# Designing a nanobody against limonene-1,2-epoxide hydrolase

Limonene-1,2-epoxide hydrolase is a bacterial enzyme that opens an epoxide ring with water. The site considered here is mostly helical, with adjoining loops.

Target sequence: MNNTTRALKFIEHWNNRDIDGIMDAMTDDCFYHNIPMDPQRGKEEIRPSLEAFIQMASNIEWIVHNIAENSDGIVLTERTDRFEINGQWMDILVMGVMEFKDGLICNWRDYFDMKAYEAETAKVLG

Starting nanobody: EVQLVESGGGVVQPGGSLRLSCVASRINTAPFPIAWYRQTPGNQRDWLATIYPFQEEEYADSVKGRFTVSRDNAKNTVYLQMNSLRPEDTALYYCRDHLLYYWGQGTLVTVSS

Structure prediction before any mutation:
Amino acid sequence: MNNTTRALKFIEHWNNRDIDGIMDAMTDDCFYHNIPMDPQRGKEEIRPSLEAFIQMASNIEWIVHNIAENSDGIVLTERTDRFEINGQWMDILVMGVMEFKDGLICNWRDYFDMKAYEAETAKVLG
Amino acid sequence: EVQLVESGGGVVQPGGSLRLSCVASRINTAPFPIAWYRQTPGNQRDWLATIYPFQEEEYADSVKGRFTVSRDNAKNTVYLQMNSLRPEDTALYYCRDHLLYYWGQGTLVTVSS
């Protein structure tokens, strides 16, 4: 199984609101960095952050527009990450990077515009 | 510049209680999930509890039954009530906004005789 397929399965876990599938796709010491924010290290720090999105959202729709894998097995995605919260959709345009170790995500970096993220968050949370 | 400020830490005997406060500036916390973490030197931050906008609460197994998270929206404050404290609860305690990912600076809790 190539890492492109692993990344698409990871994104499907998000679309299914499957926190256990999301976490099982990561190494125990995974590095997770929403680039405009402070990074998170390890499943114990990461899991509650991701659970908050799943708990707050009634629906999740992560749309992959483009995906590529380089010769080192690093996966790049261009996505729109959508969360329905309080009956309204927030849409975040994301360029993501996923690095793999032994078939698990060990480094996950998402690049996005922080002001756009804040505006979308304010829209759905009032 | 959003800030979360923890307070209420201190020295307490084993079996004692403390209530920590997390007060936010420049953001109304009522619509946001707010969480508590703790950290000992050389270790990762451990999640303890999250309170959601509709008063739904989640707890780590290590503190379930001893710690209670709550909020007072009129004061823009989230609390962590800690009961039956043990020496292993000694740590720097942080609050965090889980959607905007702001951290506080922490408040120290020491449980010792």
């Amino acid at each position: 199984m190539n890492n492109t397929t692993r990344a698409l399965k990871f994104i499907e876990h998000w679309n299914n609101r499957d926190i256990d599938g999301i976490m099982d796709a990561m190494t125990d010491d995974c590095f997770y960095h929403n680039i405009p924010m402070d990074p998170q290290r390890g499943k114990e720090e990461i899991r509650p952050s991701l659970e908050a999105f799943i708990q707050m959202a009634s629906n999740i729709e992560w749309i992959v527009h483009n995906i590529a894998e380089n010769s080192d097995g690093i996966v790049l995605t261009e996505r729109t990450d959508r969360f329905e919260i309080n009956g309204q959709w927030m849409d975040i345009l994301v360029m993501g990077v996923m690095e793999f170790k032994d078939g698990l995500i060990c480094n996950w970096r998402d690049y996005f515009d922080m002001k756009a993220y804040e505006a979308e968050t304010a829209k759905v949370l009032g | 510049e959003v800030q979360l400020v923890e307070s209420g830490g201190g020295v307490v005997q084993p079996g004692g209680s403390l209530r920590l406060s997390c007060v936010a500036s420049r953001i109304n916390t009522a619509p946001f999930p707010i969480a508590w973490y703790r950290q000992t030197p050389g270790n990762q931050r451990d999640w303890l509890a999250t309170i959601y906008p509709f008063q739904e609460e989640e707890y780590a197994d290590s503190v379930k039954g001893r710690f209670t998270v709550s909020r007072d929206n009129a004061k823009n404050t989230v609390y962590l009530q800690m009961n039956s404290l043990r020496p292993e609860d000694t740590a720097l305690y942080y609050c965090r906004d889980h959607l905007l990912y702001y951290w506080g600076q922490g408040t120290l809790v020491t449980v010792s005789s």

Every structure and binding effect described here is computed rather than measured. Residues are numbered sequentially along each chain, without an antibody numbering scheme. Each candidate is made from, and compared with, the working design, the best so far. The starting nanobody has no reliable placement on the target, so its contacts are unknown.

## Y52I

What happens when isoleucine replaces Tyr52 in the binder's CDR2 loop? The candidate is predicted to bind more weakly. It too lacks a dependable pose, and the mutation is dropped.

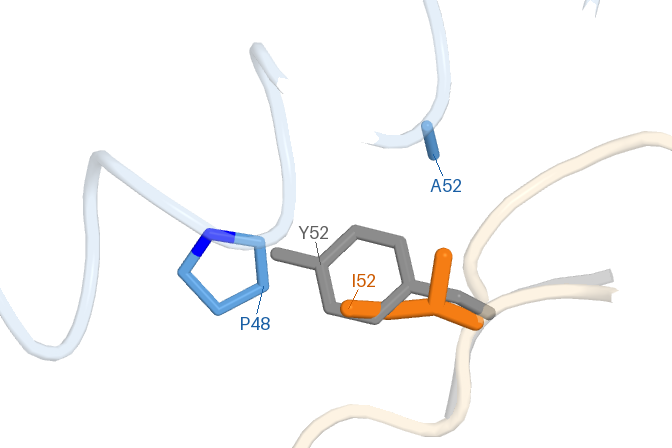
Y52I near target Pro48 and Ala52, with the old side chain gray, the new one orange and the target's residues blue. Dashes in these pictures mark polar contacts in a single prediction; the text counts only contacts that most of the models share.

## Y52T + P53M + L100S

How does the binder fare with threonine and methionine in CDR2 and a small, polar serine in CDR3? Predicted binding is weaker. The placement stays uncertain, leaving no contacts to explain why.

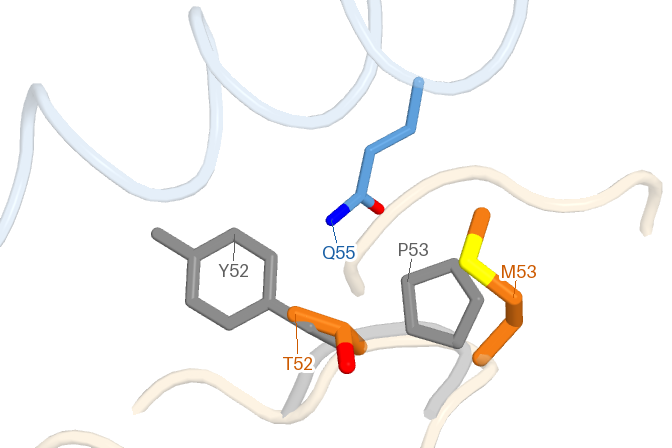
Y52T + P53M near target Gln55.

## R96D

What does reversing the charge of binder Arg96, at the base of CDR3, do? This candidate is expected to bind more weakly, again with no trustworthy interface to inspect.

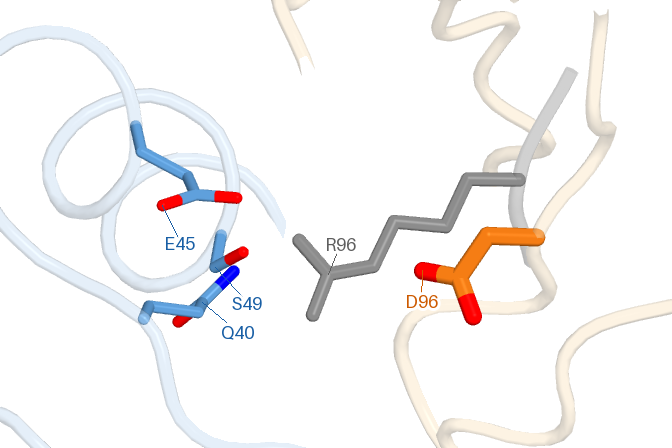
R96D with target Gln40, Glu45 and Ser49.

## P33D + R96Q

What if binder Arg96 becomes neutral while Pro33 in CDR1 becomes acidic? Weaker binding is predicted. The pose remains unresolved, and the starting nanobody is still the working design.

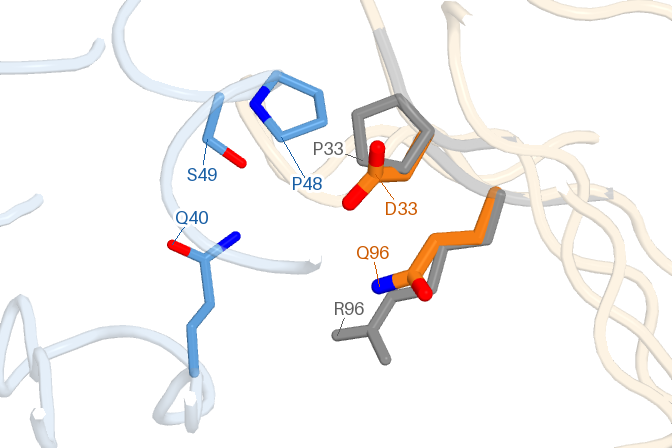
P33D + R96Q near target Gln40, Pro48 and Ser49.

## F32Y

Does adding a hydroxyl to binder Phe32 in CDR1 matter? The candidate is predicted to bind more tightly and becomes the working design. A credible pose emerges, with Tyr32 against target Leu125. Tyrosine may suit a partly exposed spot, offering a ring for packing and a tip that tolerates water.

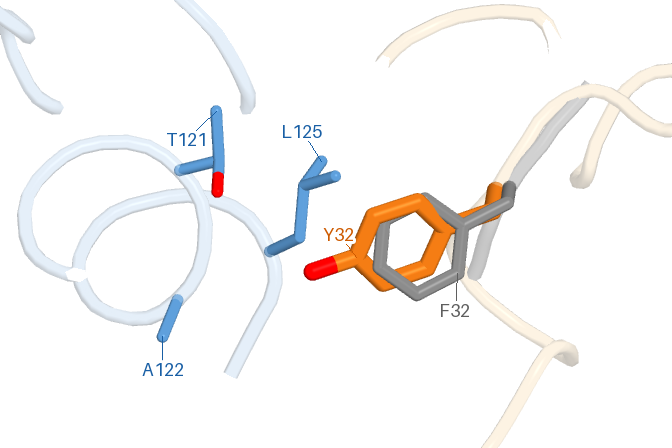
F32Y with target Thr121, Ala122 and Leu125.

## Y52I + P53L + E56K

In CDR2, binder Tyr52 lies against target Ala52, Gln55 and Met56, Pro53 touches Met56, and Glu56 hydrogen-bonds to Gln55. What follows from replacing all three? Modelled binding weakens, and the pose becomes unreliable. Losing the proline may loosen the loop, but no mutation is isolated here.

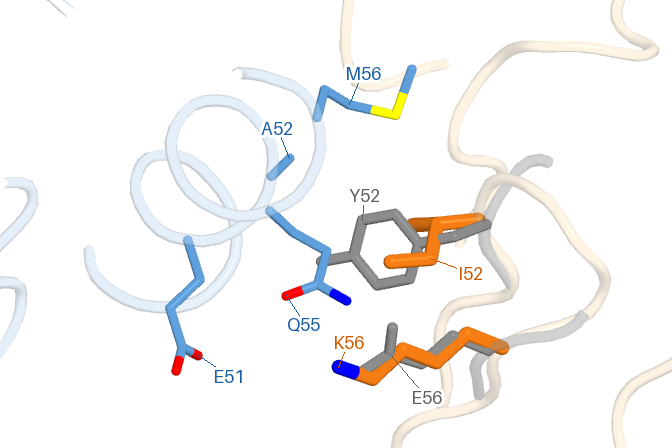
Y52I + P53L + E56K with target Glu51, Ala52, Gln55 and Met56.

## P53Y + R96K

Binder Pro53 rests on target Met56, while Arg96 only grazes Gln40 and Ser49. How do tyrosine and lysine compare? The pair is predicted to bind much more weakly, with no clear placement. A bulky ring may fit the proline's spot poorly, though the lysine could also be responsible.

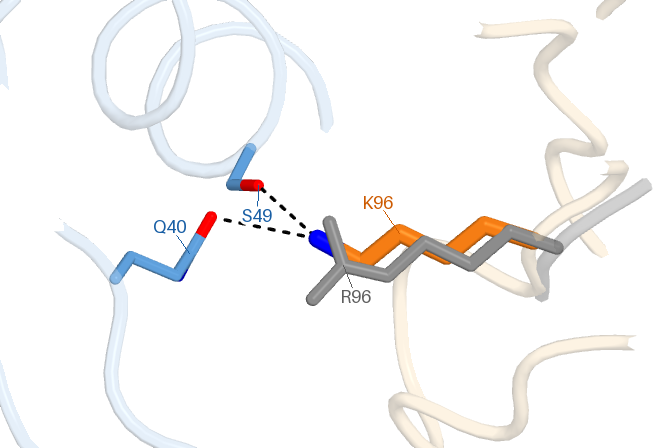
R96K with target Gln40 and Ser49.

## L99Y + L100I

In CDR3, binder Leu99 contacts target Phe53 and makes a backbone hydrogen bond to Tyr117, while Leu100 lies on Tyr117 and Thr121. What does reshaping both do? Predicted binding is far weaker, and the pose is no longer dependable. This hydrophobic patch may be selective about shape.

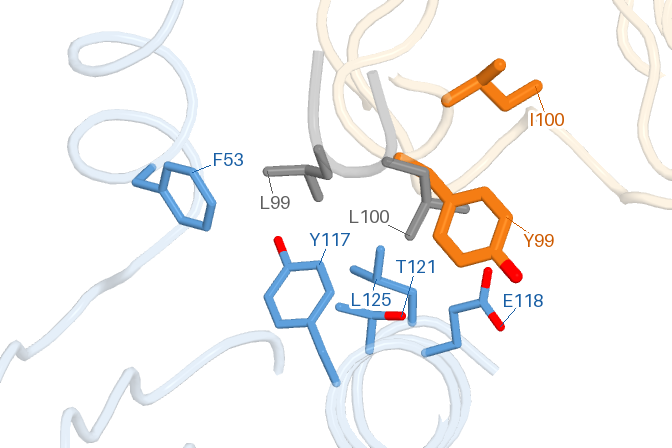
L99Y + L100I with target Phe53, Tyr117, Glu118, Thr121 and Leu125.

## Y52W + F54L + Y102R

Binder Tyr52 covers target Ala52, Gln55 and Met56, Phe54 has no consistent partner, and Tyr102 in CDR3 hydrogen-bonds to Glu118. What comes of changing these aromatics together? The candidate is expected to bind much more weakly. Without a settled pose, the cause is unclear.

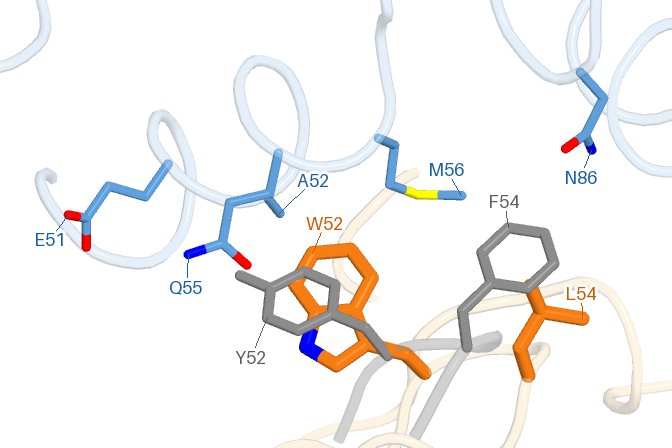
Y52W + F54L with target Glu51, Ala52, Gln55, Met56 and Asn86.

## E56K

Binder Glu56 hydrogen-bonds to target Gln55, so what does reversing its charge alone do? The candidate is predicted to bind much more tightly, and Lys56 is carried forward. It keeps the bond to Gln55, and binder Phe54 gains contact with target Met56.

A positive charge probably suits a helix carrying target Glu51. The earlier setback with E56K therefore seems to come from its companion mutations.

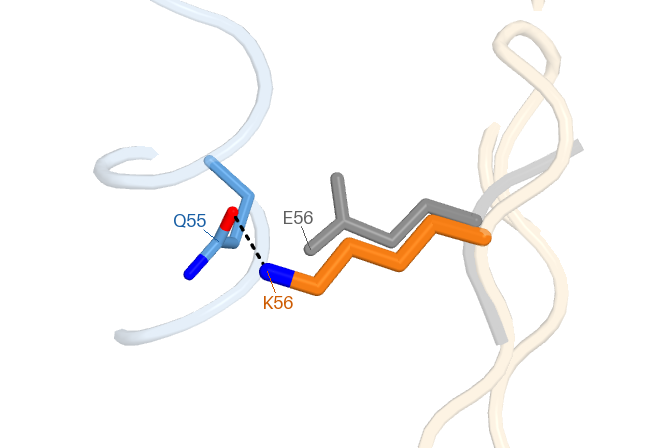
E56K with target Gln55.

## Y32N + Y102R

Binder Tyr32 now sits on target Thr121 and Leu125, and Tyr102 bonds to Glu118. How do asparagine and arginine perform there? Binding is predicted to be weaker. Asn32 scarcely reaches Leu125, and Arg102 finds no lasting partner despite its charge. Contacts shift elsewhere too, with binder Tyr52 and Phe54 leaving target Met56. Losing either tyrosine could explain the result.

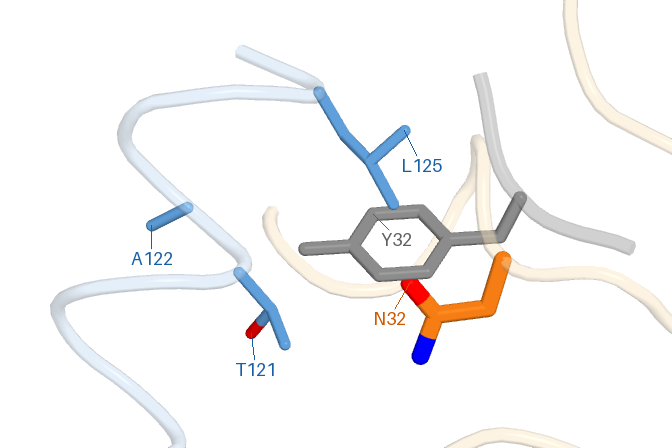
Y32N with target Thr121, Ala122 and Leu125.

## Y52I + E58Y + L99I

Binder Tyr52 touches target Ala52, Gln55 and Met56, and Glu58 in CDR2 lies near the like-charged Glu51. Binder Leu99 contacts Phe53, Met56 and Leu125, and its backbone bonds to Tyr117. What does this trio of mutations do? It is predicted to bind more tightly and becomes the working design.

The pose shifts. Ile52 meets target Pro48 and Glu51, while Tyr58 lies on Arg47 and Pro48 and hydrogen-bonds to Glu51. Ile99 gives up Leu125 but keeps the other contacts. Binder framework residue Tyr37 gains a hydrogen bond to target Glu45.

Trading repulsion for a hydrogen bond plausibly helps, although no mutation can take sole credit. Y52I fared poorly earlier, so its effect may depend on its surroundings.

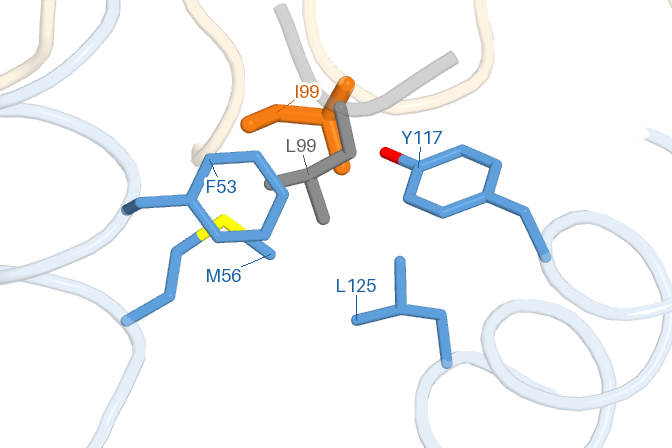
L99I with target Phe53, Met56, Tyr117 and Leu125.

## Y101W

Binder Tyr101 in CDR3 rests on target Met37 and Met114 and hydrogen-bonds to Asp38's side chain and backbone. What does a larger ring change? Predicted binding is about the same, and tyrosine stays. Trp101 lies against Met37, Asp38 and Gln40 without those bonds, and binder Arg45 loses its salt bridge to Asp38. The new packing may offset these losses.

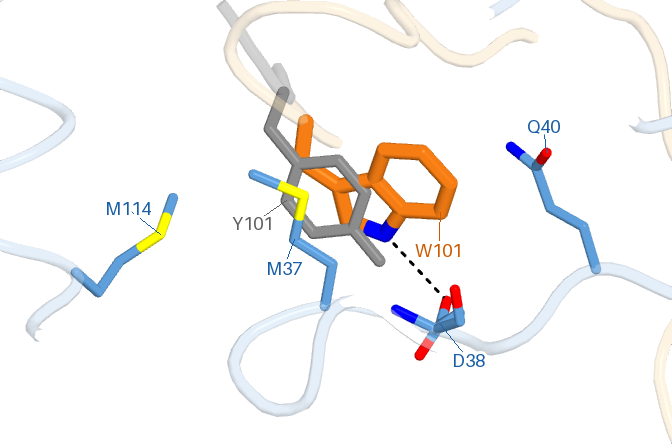
Y101W with target Met37, Asp38, Gln40 and Met114.

## Y101L

What if the same tyrosine, with its methionine contacts and Asp38 bonds, becomes leucine? Much weaker binding is predicted. Leu101 touches target Met37, Met114 and Tyr117 but not Asp38, and binder Leu100 loses target Leu125. Tryptophan also forfeits the hydrogen bonds, so their loss alone cannot explain the drop.

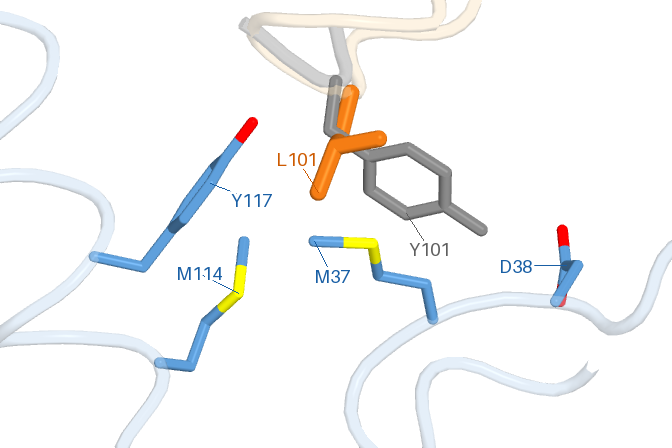
Y101L with target Met37, Asp38, Met114 and Tyr117.

## P33A + Q55D + H98L

Binder Pro33 touches target Ala52, Gln55 in CDR2 has no stable contact, and His98 in CDR3 brushes target Gln40 and Ser49. What happens when all three change? The candidate is expected to bind more tightly, and all three are kept.

Leu98 settles against Ser49, Ala33 hardly reaches Ala52, and Asp55 remains unengaged. Binder Trp103 gains a hydrogen bond to target Asp38, while Arg96 loses its salt bridge there. Leucine may fit this surface better, but its contribution is not isolated.

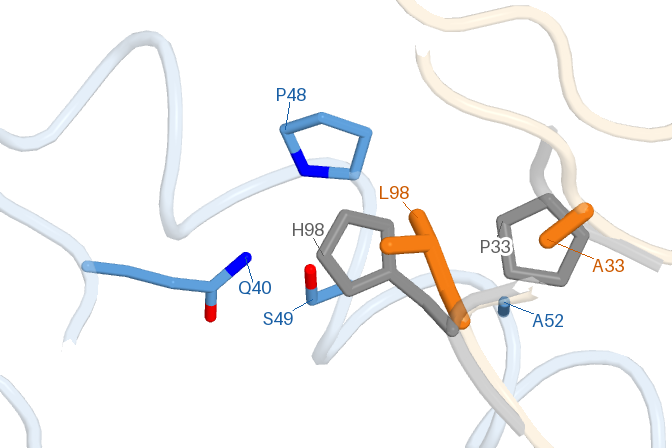
H98L + P33A with target Gln40, Pro48, Ser49 and Ala52.

## Y58L + Y59W + L98I

Binder Tyr58 lies on target Pro48 and bonds to Glu51, neighboring Tyr59 skims Glu44, and Leu98 contacts Ser49. How do these hydrophobic replacements fare? They are predicted to bind far more weakly.

The pose moves. Leu58 touches Glu51 but cannot hydrogen-bond through its side chain, Trp59 has no regular partner, and Ile98 meets Ser49 and Ala52. Binder Tyr37 and Trp47 lose their interactions with target Glu45. Leaving both glutamates less well partnered may outweigh the added packing.

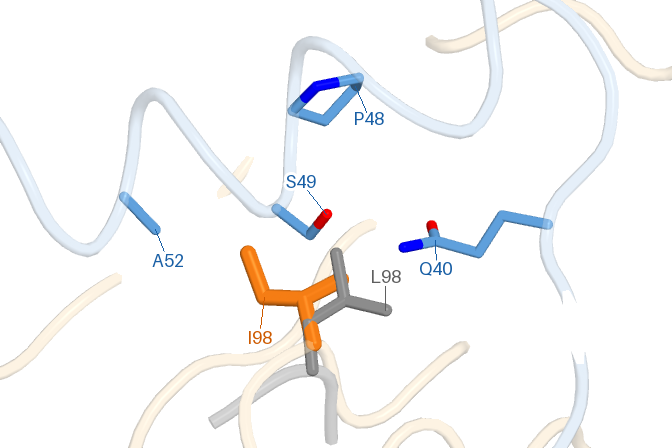
L98I with target Gln40, Pro48, Ser49 and Ala52.

## F54R + Y101G

Binder Phe54 rests on target Gln55, and Tyr101 still contacts Met37, Met114 and Asp38. What follows from making one basic and removing the other's side chain? The candidate is predicted to bind more tightly, and both mutations are retained.

Arg54 only grazes Gln55, and Gly101 barely reaches Met37. Elsewhere, binder Tyr32 regains target Leu125, and Ile52 adds Ala52 and Gln55. Glycine may let CDR3 relax, or arginine may complement the acidic surface. The contacts do not settle which, if either, matters.

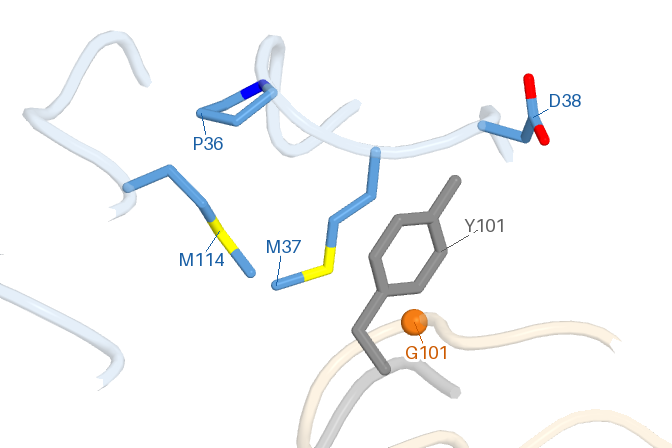
Y101G with target Pro36, Met37, Asp38 and Met114.

## What this target wants

The F54R + Y101G candidate is the best overall. It has a confidently modelled interface and is predicted to bind much more tightly than the start.

Final nanobody: EVQLVESGGGVVQPGGSLRLSCVASRINTAPYAIAWYRQTPGNQRDWLATIIPRDKEYYADSVKGRFTVSRDNAKNTVYLQMNSLRPEDTALYYCRDLILGYWGQGTLVTVSS

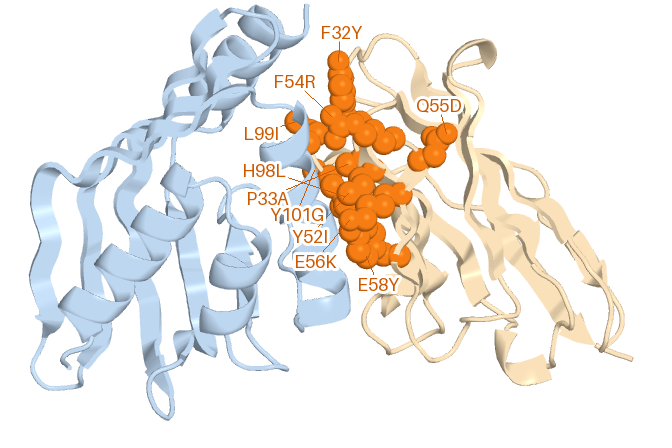
The final complex, with the target pale blue, the binder pale orange and side chains that differ from the start as orange spheres.

The predictions favor hydrophobic packing along the target's helices. Binder Tyr32 covers target Met56 and Leu125, Ile99 meets Phe53 and Met56, and Leu100 lies on Tyr117, Glu118 and Thr121. Binder Ile52, Pro53 and Leu98 line the stretch from target Pro48 to Gln55.

They also favor hydrogen-bond donors and positive charge opposite the target's acids. Binder Lys56 forms a salt bridge with Glu51, which Tyr58 also bonds. Binder Tyr37 partners Glu45, Tyr102 partners Glu118, and Arg96 and Trp103 engage Asp38. Position 101 needs no ring, at least alongside Arg54.

The clearest things to avoid are glutamate at binder position 56 and leucine at 101. More tentatively, since these were tested in combinations, the predictions discourage replacing Pro53 with bulkier residues, putting a ring at 99, or giving up the tyrosines at 32, 58 and 102.